Target: large ribosomal subunit protein eL31 from Nitrososphaerota.

Target sequence (residues cited without a prefix): MSEVVLERIYTVPLGDAYEASRKRRAKKAINLLREFAQRHMKAEDVRISEGVNQLIWSRGAEKPPKKITVLMRKDKDGIVRVMLPGEVEREEKER

Starting antibody Fv (heavy chain H:, light chain L:, each numbered sequentially): VH: QVQLVQSGAEVKKPGASVKVSCKAFGYTFTDGFLHWVRQAPGQGLEWVGWIDPDLVYTNYAQKFQGRVTMTRDTSISTAYMELSRLRSDDTAVYYCARWGTDPDSDELEIYWGQGTMVTVSS VL: DIQMTQSPSSVSASVGDRVTIACRASQSVSLQLNWYQQRPGKAPQLLIYAASNLKSGVPSRFSGSGSGTDFTLTINSLQPEDFATYYCQQDYRLRLTFGGGTKLEIK

Computed backbone of the complex, before any changes:
């Protein structure tokens, strides 16, 4: 993993995902989260962690959470990873 | 207005445990996470750990591993820090602090509790 | 955990002086370094986050610089309200450590 440049904790609103058709809401929520990270962390390449993805999809495609608290971590290559706070400890152990 | 209100001062004997509470007002308790920081009289600040009250993840400073447990009760918007096997050098003011980034300004926002004095004496 | 070494431990200065406080990390913390002011009996107040970003409402006489392992807080033209204790604190990978503090006293 590249050297970390910046980390921020955000609570990201995802309620606008419910404007999409029911079968596409969870995908819309992921896209909203990606777009939020791109804007606020000034990055093109955003990678949603498996844990965040699983949480957003946990009640199926039609019922994503209306907000989510995540750590956004930007590395020196400009890649932003969006992860759950609990995943920070797990990533540390695998290093 | 975000406000963190902590439990009152405690006096304990060595070997006992203490449980400090931190009740949140003015925001959804499960949004974000809380740090615990202590300060011995006349000394510097020392991080104890954090808890994610939504998913109940915790992370503790190495010094406190095995002696500290952080929990929460979402029904009353309250976080707890329990420190066991107390000794005299655990005498300190214990703070809880809500940590997060303001999405409008991208500024780091930290809201501190008023502090809880824990005194450990024989 | 990452150790933060702060110097000097105390400084004696007059109103109008320029003061510089240093903070060194035992390993790189990138830009994840914050500065706090603490008055006696009060919780710390954030001045600078991410090494150099001035928190809203903090006077412009405060500035921060550095990255990696070496960081500096500078106070230009000291005011009476600036006599307090200052701490650096890293939050790299959500594990926090504080420097030992610098007590700024009136000469």
């Amino acid at each position: 993993m590249s050297e970390v440049v910046l980390e921020r904790i955000y609570t990201v609103p995802l309620g606008d995902a419910y404007e999409a058709s029911r079968k596409r809401r969870a995908k819309k929520a992921i896209n909203l989260l990606r777009e939020f990270a791109q804007r606020h962390m000034k990055a093109e390449d955003v990678r949603i962690s498996e844990g965040v993805n699983q949480l957003i999809w946990s009640r199926g495609a039609e019922k994503p959470p209306k907000k989510i608290t995540v750590l956004m971590r930007k590395d020196k290559d400009g890649i932003v990873r969006v992860m759950l706070p609990g995943e920070v400890e797990r990533e540390e152990k695998e290093r | 207005q975000v406000q963190l209100v902590q439990s009152g001062a405690e006096v304990k004997k060595p070997g006992a445990s203490v449980k400090v509470s931190c009740k949140a007002f003015g925001y959804t308790f499960t949004d974000g996470f809380l740090h615990w920081v202590r300060q011995a009289p006349g000394q510097g600040l020392e991080w104890v750990g954090w808890i994610d009250p939504d998913l109940v993840y915790t992370n503790y400073a190495q010094k406190f591993q095995g002696r500290v447990t952080m929990t929460r009760d979402t029904s009353i918007s309250t976080a707890y820090m329990e420190l066991s096997r107390l000794r005299s050098d655990d005498t300190a003011v214990y703070y809880c602090a809500r940590w997060g980034t303001d999405p409008d300004s991208d500024e780091l926002e930290i809201y501190w509790g008023q502090g809880t004095m824990v005194t450990v004496s024989s | 955990d990452i150790q933060m070494t702060q110097s000097p431990s105390s400084v004696s200065a007059s109103v109008g002086d320029r003061v510089t406080i240093a903070c060194r990390a035992s390993q790189s913390v990138s830009l994840q370094l914050n500065w706090y002011q603490q008055r006696p009996g009060k919780a710390p107040q954030l001045l600078i986050y991410a090494a150099s970003n001035l928190k809203s409402g903090v006077p412009s006489r405060f500035s921060g610089s550095g990255s990696g392992t070496d960081f500096t807080l500078t106070i230009n033209s000291l005011q009476p309200e600036d006599f307090a204790t200052y701490y650096c604190q890293q939050d790299y990978r959500l594990r926090l450590t504080f420097g030992g503090g610098t007590k700024l006293e009136i000469k």

All structures and outcomes below were predicted rather than measured, and real binding may differ.

Assessed H:L55N; the variant was predicted to fall far short of the starting design, which remained the current lead. In CDR-H2, H:L55 had rested against target L84, whereas with asparagine the model could not place the antibody reliably. A polar amide was probably a poor replacement for leucine in this hydrophobic contact.

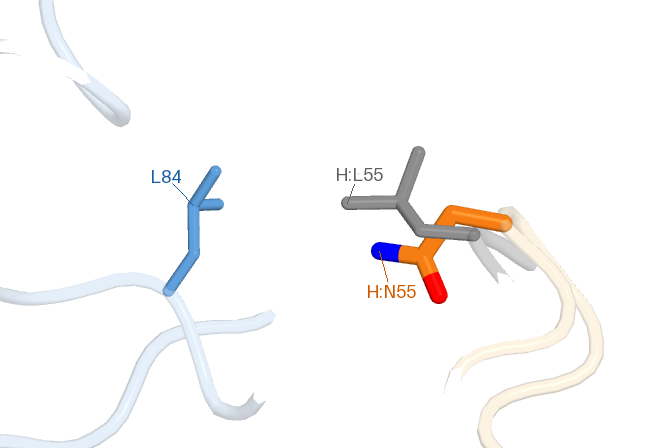
H:L55N beside target L84, with the old side chain in gray, the new one in orange and the target in blue. Only one of the repeated predictions is pictured each time, with dashes for its possible hydrogen bonds; only those that persist from model to model count as bonds in the text.

The H:T28D variant was built from the current lead and was modelled as the stronger binder. The CDR-H1 threonine had only grazed target K67, but aspartate formed a salt bridge with it, and H:T30 gained a hydrogen bond to the same lysine. These gains apparently outweighed the loss of packing between H:T101 and R8 and between L:Q32 and L6. The substitution was carried forward.

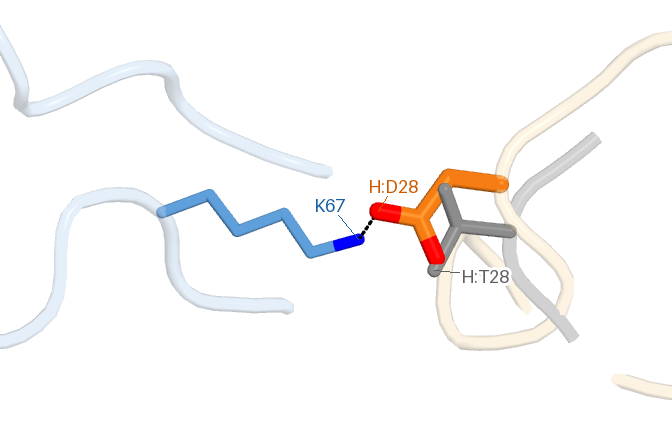
H:T28D beside target K67.

With L:Q32V in place, predicted binding was far weaker than for the current lead. The CDR-L1 glutamine had lain against target E7 and hydrogen-bonded to its backbone, while the valine variant gave no dependable binding geometry. Valine is shorter and has no polar side-chain group, so it presumably could not engage this strand in the same way.

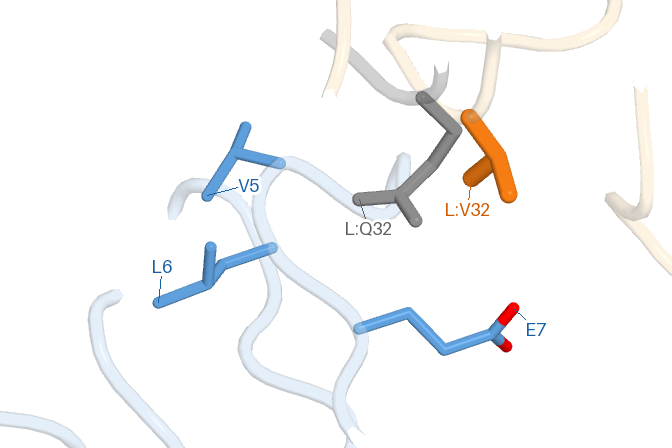
L:Q32V with target V5, L6 and E7.

Computed affinity after L:S28R stood above that of the current lead. The CDR-L1 serine had held no consistent contact in that design. Arginine reached a target loop, where it lay along E3, formed a salt bridge with it and hydrogen-bonded to the V4 backbone, while L:S30 lost its own bond to that backbone. A long, positive side chain seemed well suited to the acidic E3, and this variant became the current lead.

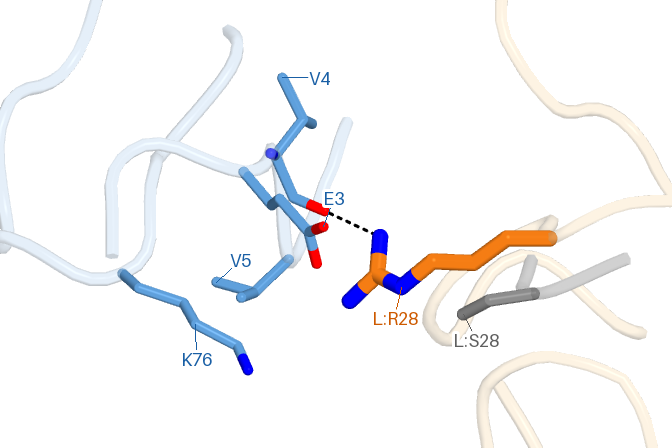
L:S28R with target E3, V4, V5 and K76.

If L:Q32V were made in this updated lead, binding would probably be severely compromised, as before. The glutamine had still been touching E7 and bonding to its backbone, and valine again left the complex without a reliable placement. The new salt bridge nearby did not appear to compensate.

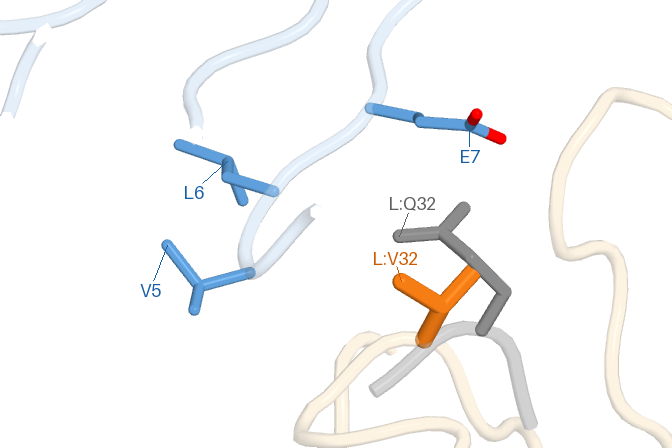
L:Q32V in the L:R28 background, with target V5, L6 and E7.

Assessed L:R93S; the binder was predicted to underperform the current lead by a wide margin. In CDR-L3, the arginine had contacted target V88 and E92, formed a salt bridge with E92 and made a backbone hydrogen bond to E7. With serine, the binding mode became uncertain. Although L:R93 sat near the like-charged target R73, its reach to the helix bearing V88 and E92 was probably worth more than any repulsion cost.

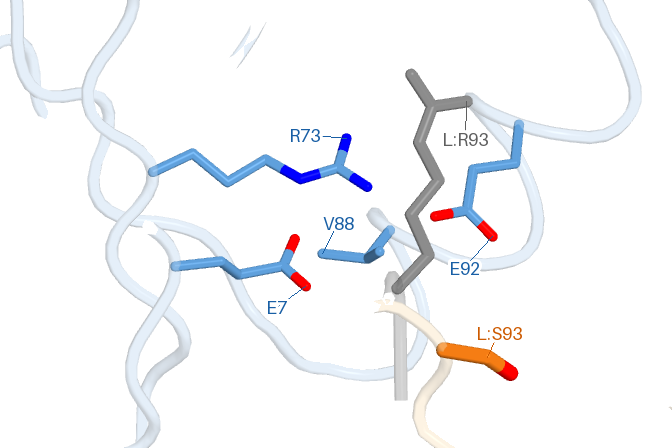
L:R93S with target E7, R73, V88 and E92.

The L:R28N variant, built from the current lead, was modelled as the weaker binder. Asparagine made a hydrogen bond to E3 but lacked the arginine's salt bridge, packing and bond to the V4 backbone. L:S30 recovered its bond to V4, apparently without making up the difference. This again pointed to length and positive charge, and L:R28 was kept.

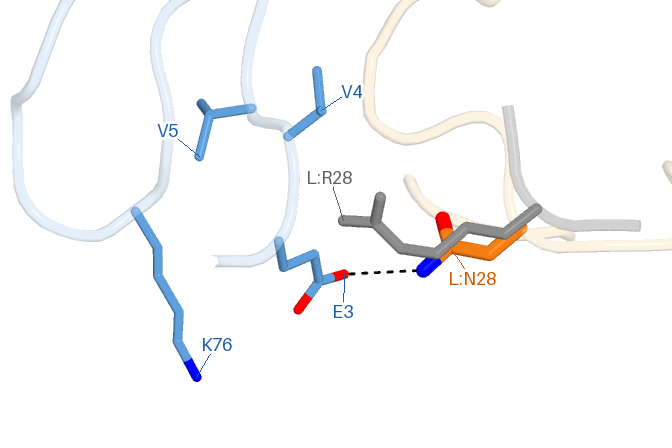
L:R28N with target E3, V4, V5 and K76.

With L:Y92F in place, expected binding was about the same as for the current lead. Either ring at this CDR-L3 position lay against target V4 and E7, and the variant added a hydrogen bond from L:S30 to the V5 backbone. The hydroxyl therefore seemed dispensable, but the lead retained tyrosine.

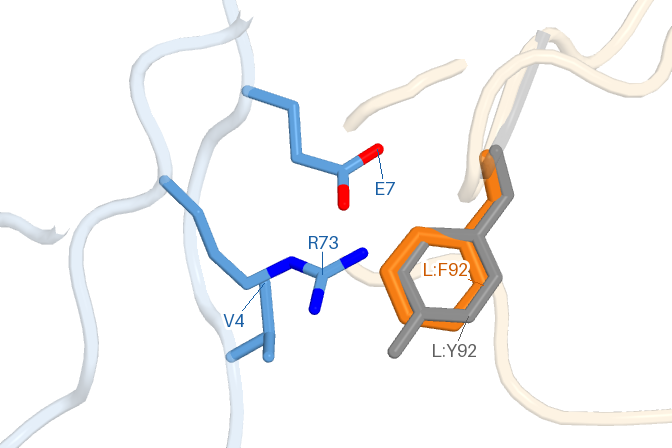
L:Y92F with target V4, E7 and R73.

Predicted affinity after H:D52Y stood below that of the current lead. The CDR-H2 aspartate had only brushed target P85, whereas tyrosine pressed against both T69 and P85. The added contact did not explain the decline; the small, charged residue may have suited the antibody's own loop better.

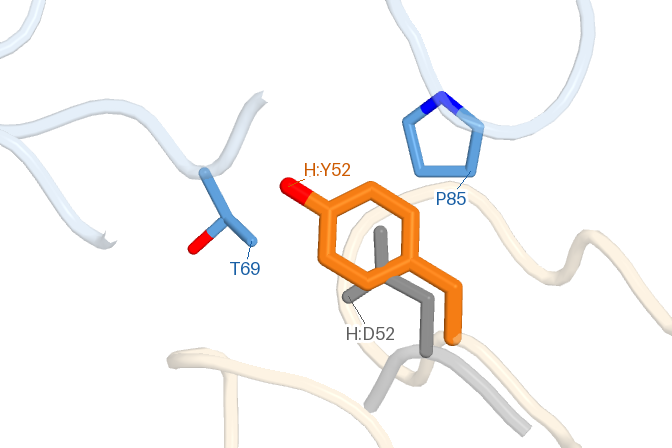
H:D52Y with target T69 and P85.

If H:F33K were made, the model indicated, binding would be greatly compromised. The CDR-H1 phenylalanine had covered a largely nonpolar patch formed by target I9, T69 and P85. No trustworthy complex emerged with lysine, plausibly because burying a charge there is costly.

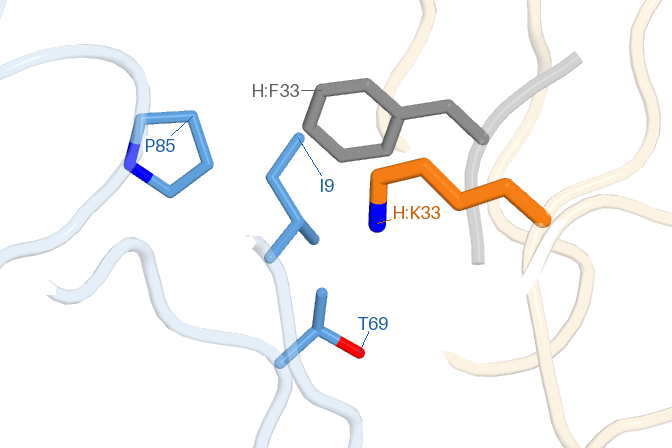
H:F33K with target I9, T69 and P85.

Assessed H:Y57M; the binder was predicted to perform like the current lead. The CDR-H2 tyrosine had leaned on target P85 and G86, while methionine only skimmed G86. The ring's contacts thus appeared to contribute little, and the lead was unchanged.

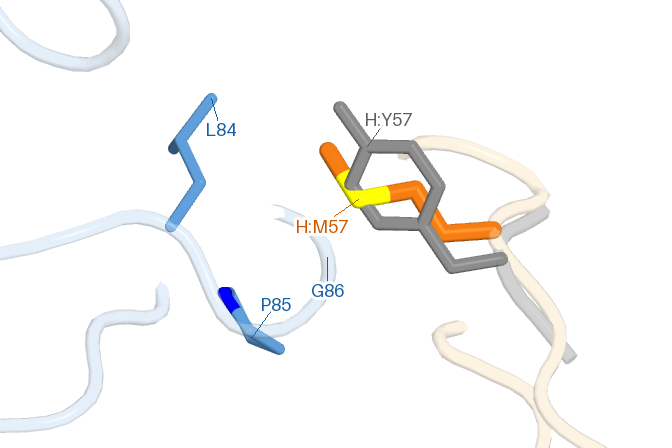
H:Y57M with target L84, P85 and G86.

The H:F33R variant was built from the current lead and was computed to be much the weaker binder. As with lysine, replacing the ring that met I9, T69 and P85 left no well-defined binding mode. Both results suggested that this patch tolerates a long, positive side chain poorly.

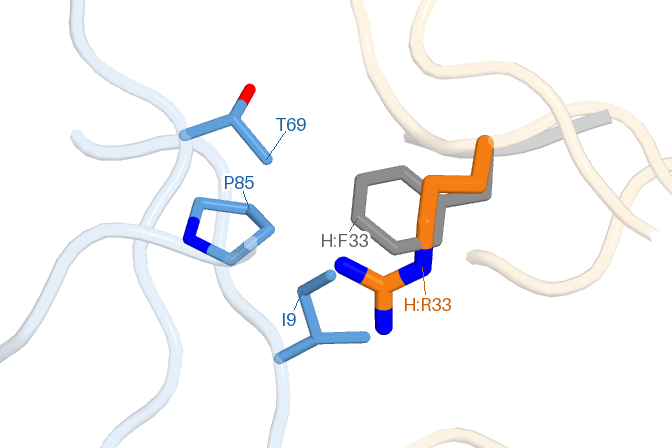
H:F33R laid onto the earlier design's pose, with target I9, T69 and P85.

With H:V56G in place, predicted binding was stronger than for the current lead. Neither residue at this CDR-H2 position held a lasting contact with the target, and the neighboring H:Y57 lost its contact with P85, so the interface did not account for the gain. Glycine may have let the loop adopt a more favorable backbone shape. The substitution was carried forward.

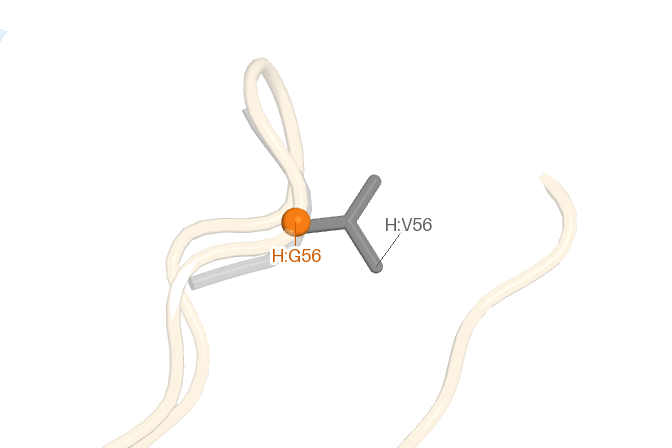
H:V56G, with no target residue near enough to be drawn.

Modelled affinity after L:Q32K stood far below that of the current lead. Lysine preserved both the contact with E7 and the hydrogen bond to its backbone, but the surrounding interface shifted. Packing was lost between L:S30 and V5, L:Y92 and V4, and L:L94 and P85. In exchange, H:D52 settled against P85, H:T30 made a backbone hydrogen bond to T69, and L:S30 bonded to the V4 backbone. Taken with the valine results, this suggested that the bond to E7 alone was not enough, and that glutamine's size and neutral amide also mattered.

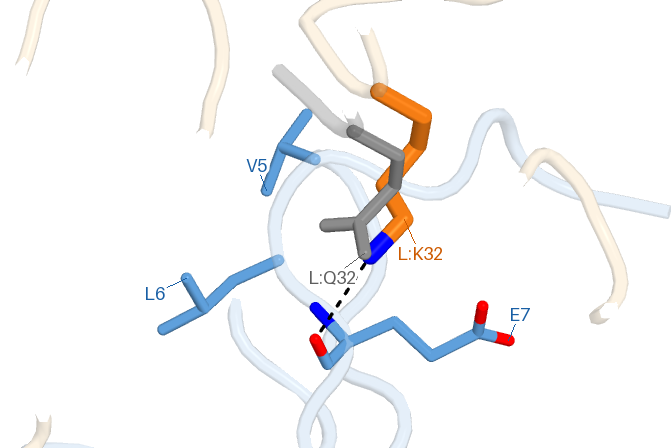
L:Q32K with target V5, L6 and E7.

If H:D52I were made, binding would be expected to suffer relative to the current lead. Isoleucine met P85 more fully than aspartate had, and L:S30 gained a hydrogen bond to the V4 backbone. As with tyrosine, a larger, less polar residue added contact yet fared worse, for reasons the contacts did not reveal.

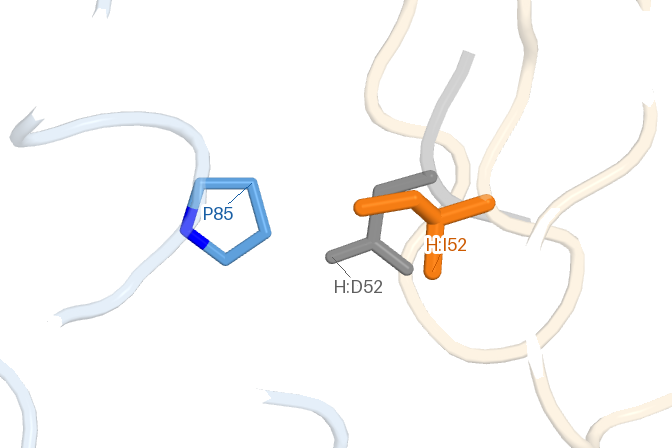
H:D52I beside target P85.

Assessed H:T101W; the binder was predicted to underperform the current lead. The CDR-H3 threonine had touched target Y10 and held I9 through both a backbone-to-backbone hydrogen bond and a side-chain bond to its backbone. Tryptophan kept only the first of those bonds while spreading over R8, I9 and Y10. Elsewhere, H:Y57 met P85, H:P103 met Y10 and H:D106 formed a salt bridge with R8, while L:L94 parted from P85. The small hydroxyl's bond to the strand may have been worth more than the added surface.

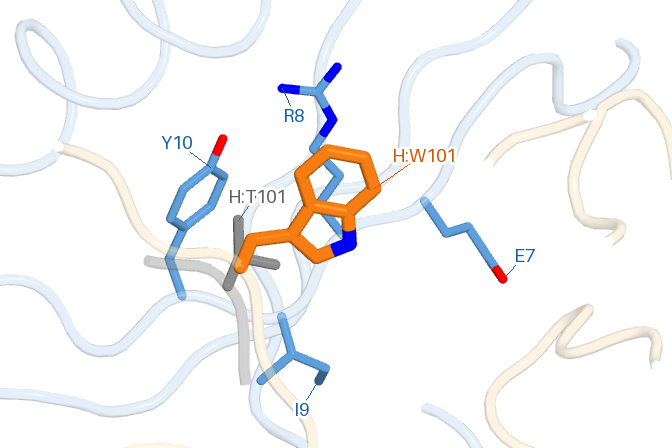
H:T101W with target E7, R8, I9 and Y10.

The H:F33L variant was built from the current lead and was predicted to be the stronger binder. Leucine retained the contacts with I9 and P85 and gave up the one with T69. Set beside the lysine and arginine results, this implied that the site called for a hydrophobic residue but not necessarily a ring, and that the smaller side chain perhaps fitted more comfortably. The substitution was kept.

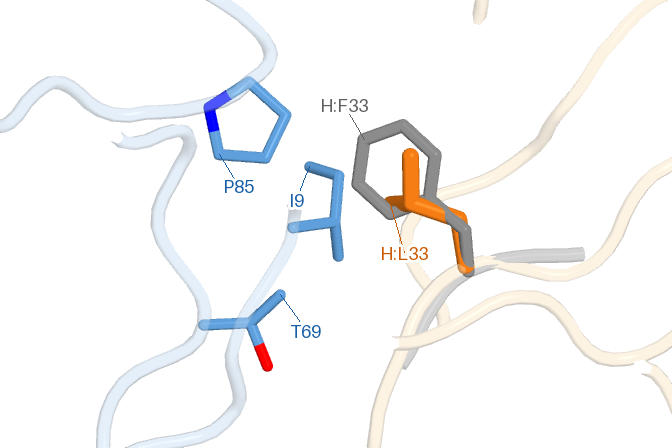
H:F33L with target I9, T69 and P85.

The best design overall was H:T28D/H:F33L/H:V56G/L:S28R. It was predicted to bind far better than the starting design, and its interface was modelled with confidence.

Final sequence: VH: QVQLVQSGAEVKKPGASVKVSCKAFGYDFTDGLLHWVRQAPGQGLEWVGWIDPDLGYTNYAQKFQGRVTMTRDTSISTAYMELSRLRSDDTAVYYCARWGTDPDSDELEIYWGQGTMVTVSS VL: DIQMTQSPSSVSASVGDRVTIACRASQRVSLQLNWYQQRPGKAPQLLIYAASNLKSGVPSRFSGSGSGTDFTLTINSLQPEDFATYYCQQDYRLRLTFGGGTKLEIK

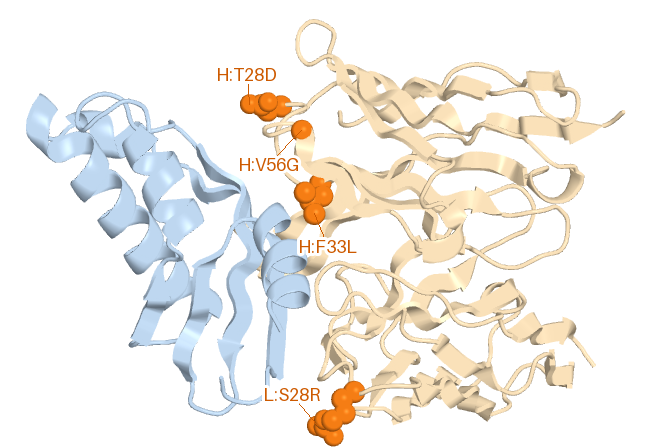
The whole final complex, with the target in pale blue, the binder in pale orange and the side chains that differ from the start as orange spheres.

Overall, the predictions favored a binder that hydrogen-bonds to the target's strand backbone, with a neutral glutamine at L:32 for E7 and a small threonine at H:101 for I9. Beside that strand they favored hydrophobic side chains: leucine at H:33 over I9 and P85, leucine at H:55, and either tyrosine or phenylalanine at L:92 against V4 and E7. Charged target residues were best met by opposite charges, with aspartate at H:28 for K67, arginine at L:28 for E3 and arginine at L:93 near E92. In CDR-H2, glycine at H:56 and aspartate at H:52 were preferred despite little or no target contact, while H:57 tolerated methionine.

The predictions disfavored positive charge at H:33, valine or lysine at L:32, asparagine at H:55, short polar replacements for L:R28 or L:R93, and extra bulk at H:52 or H:101, even where that bulk touched more of the target.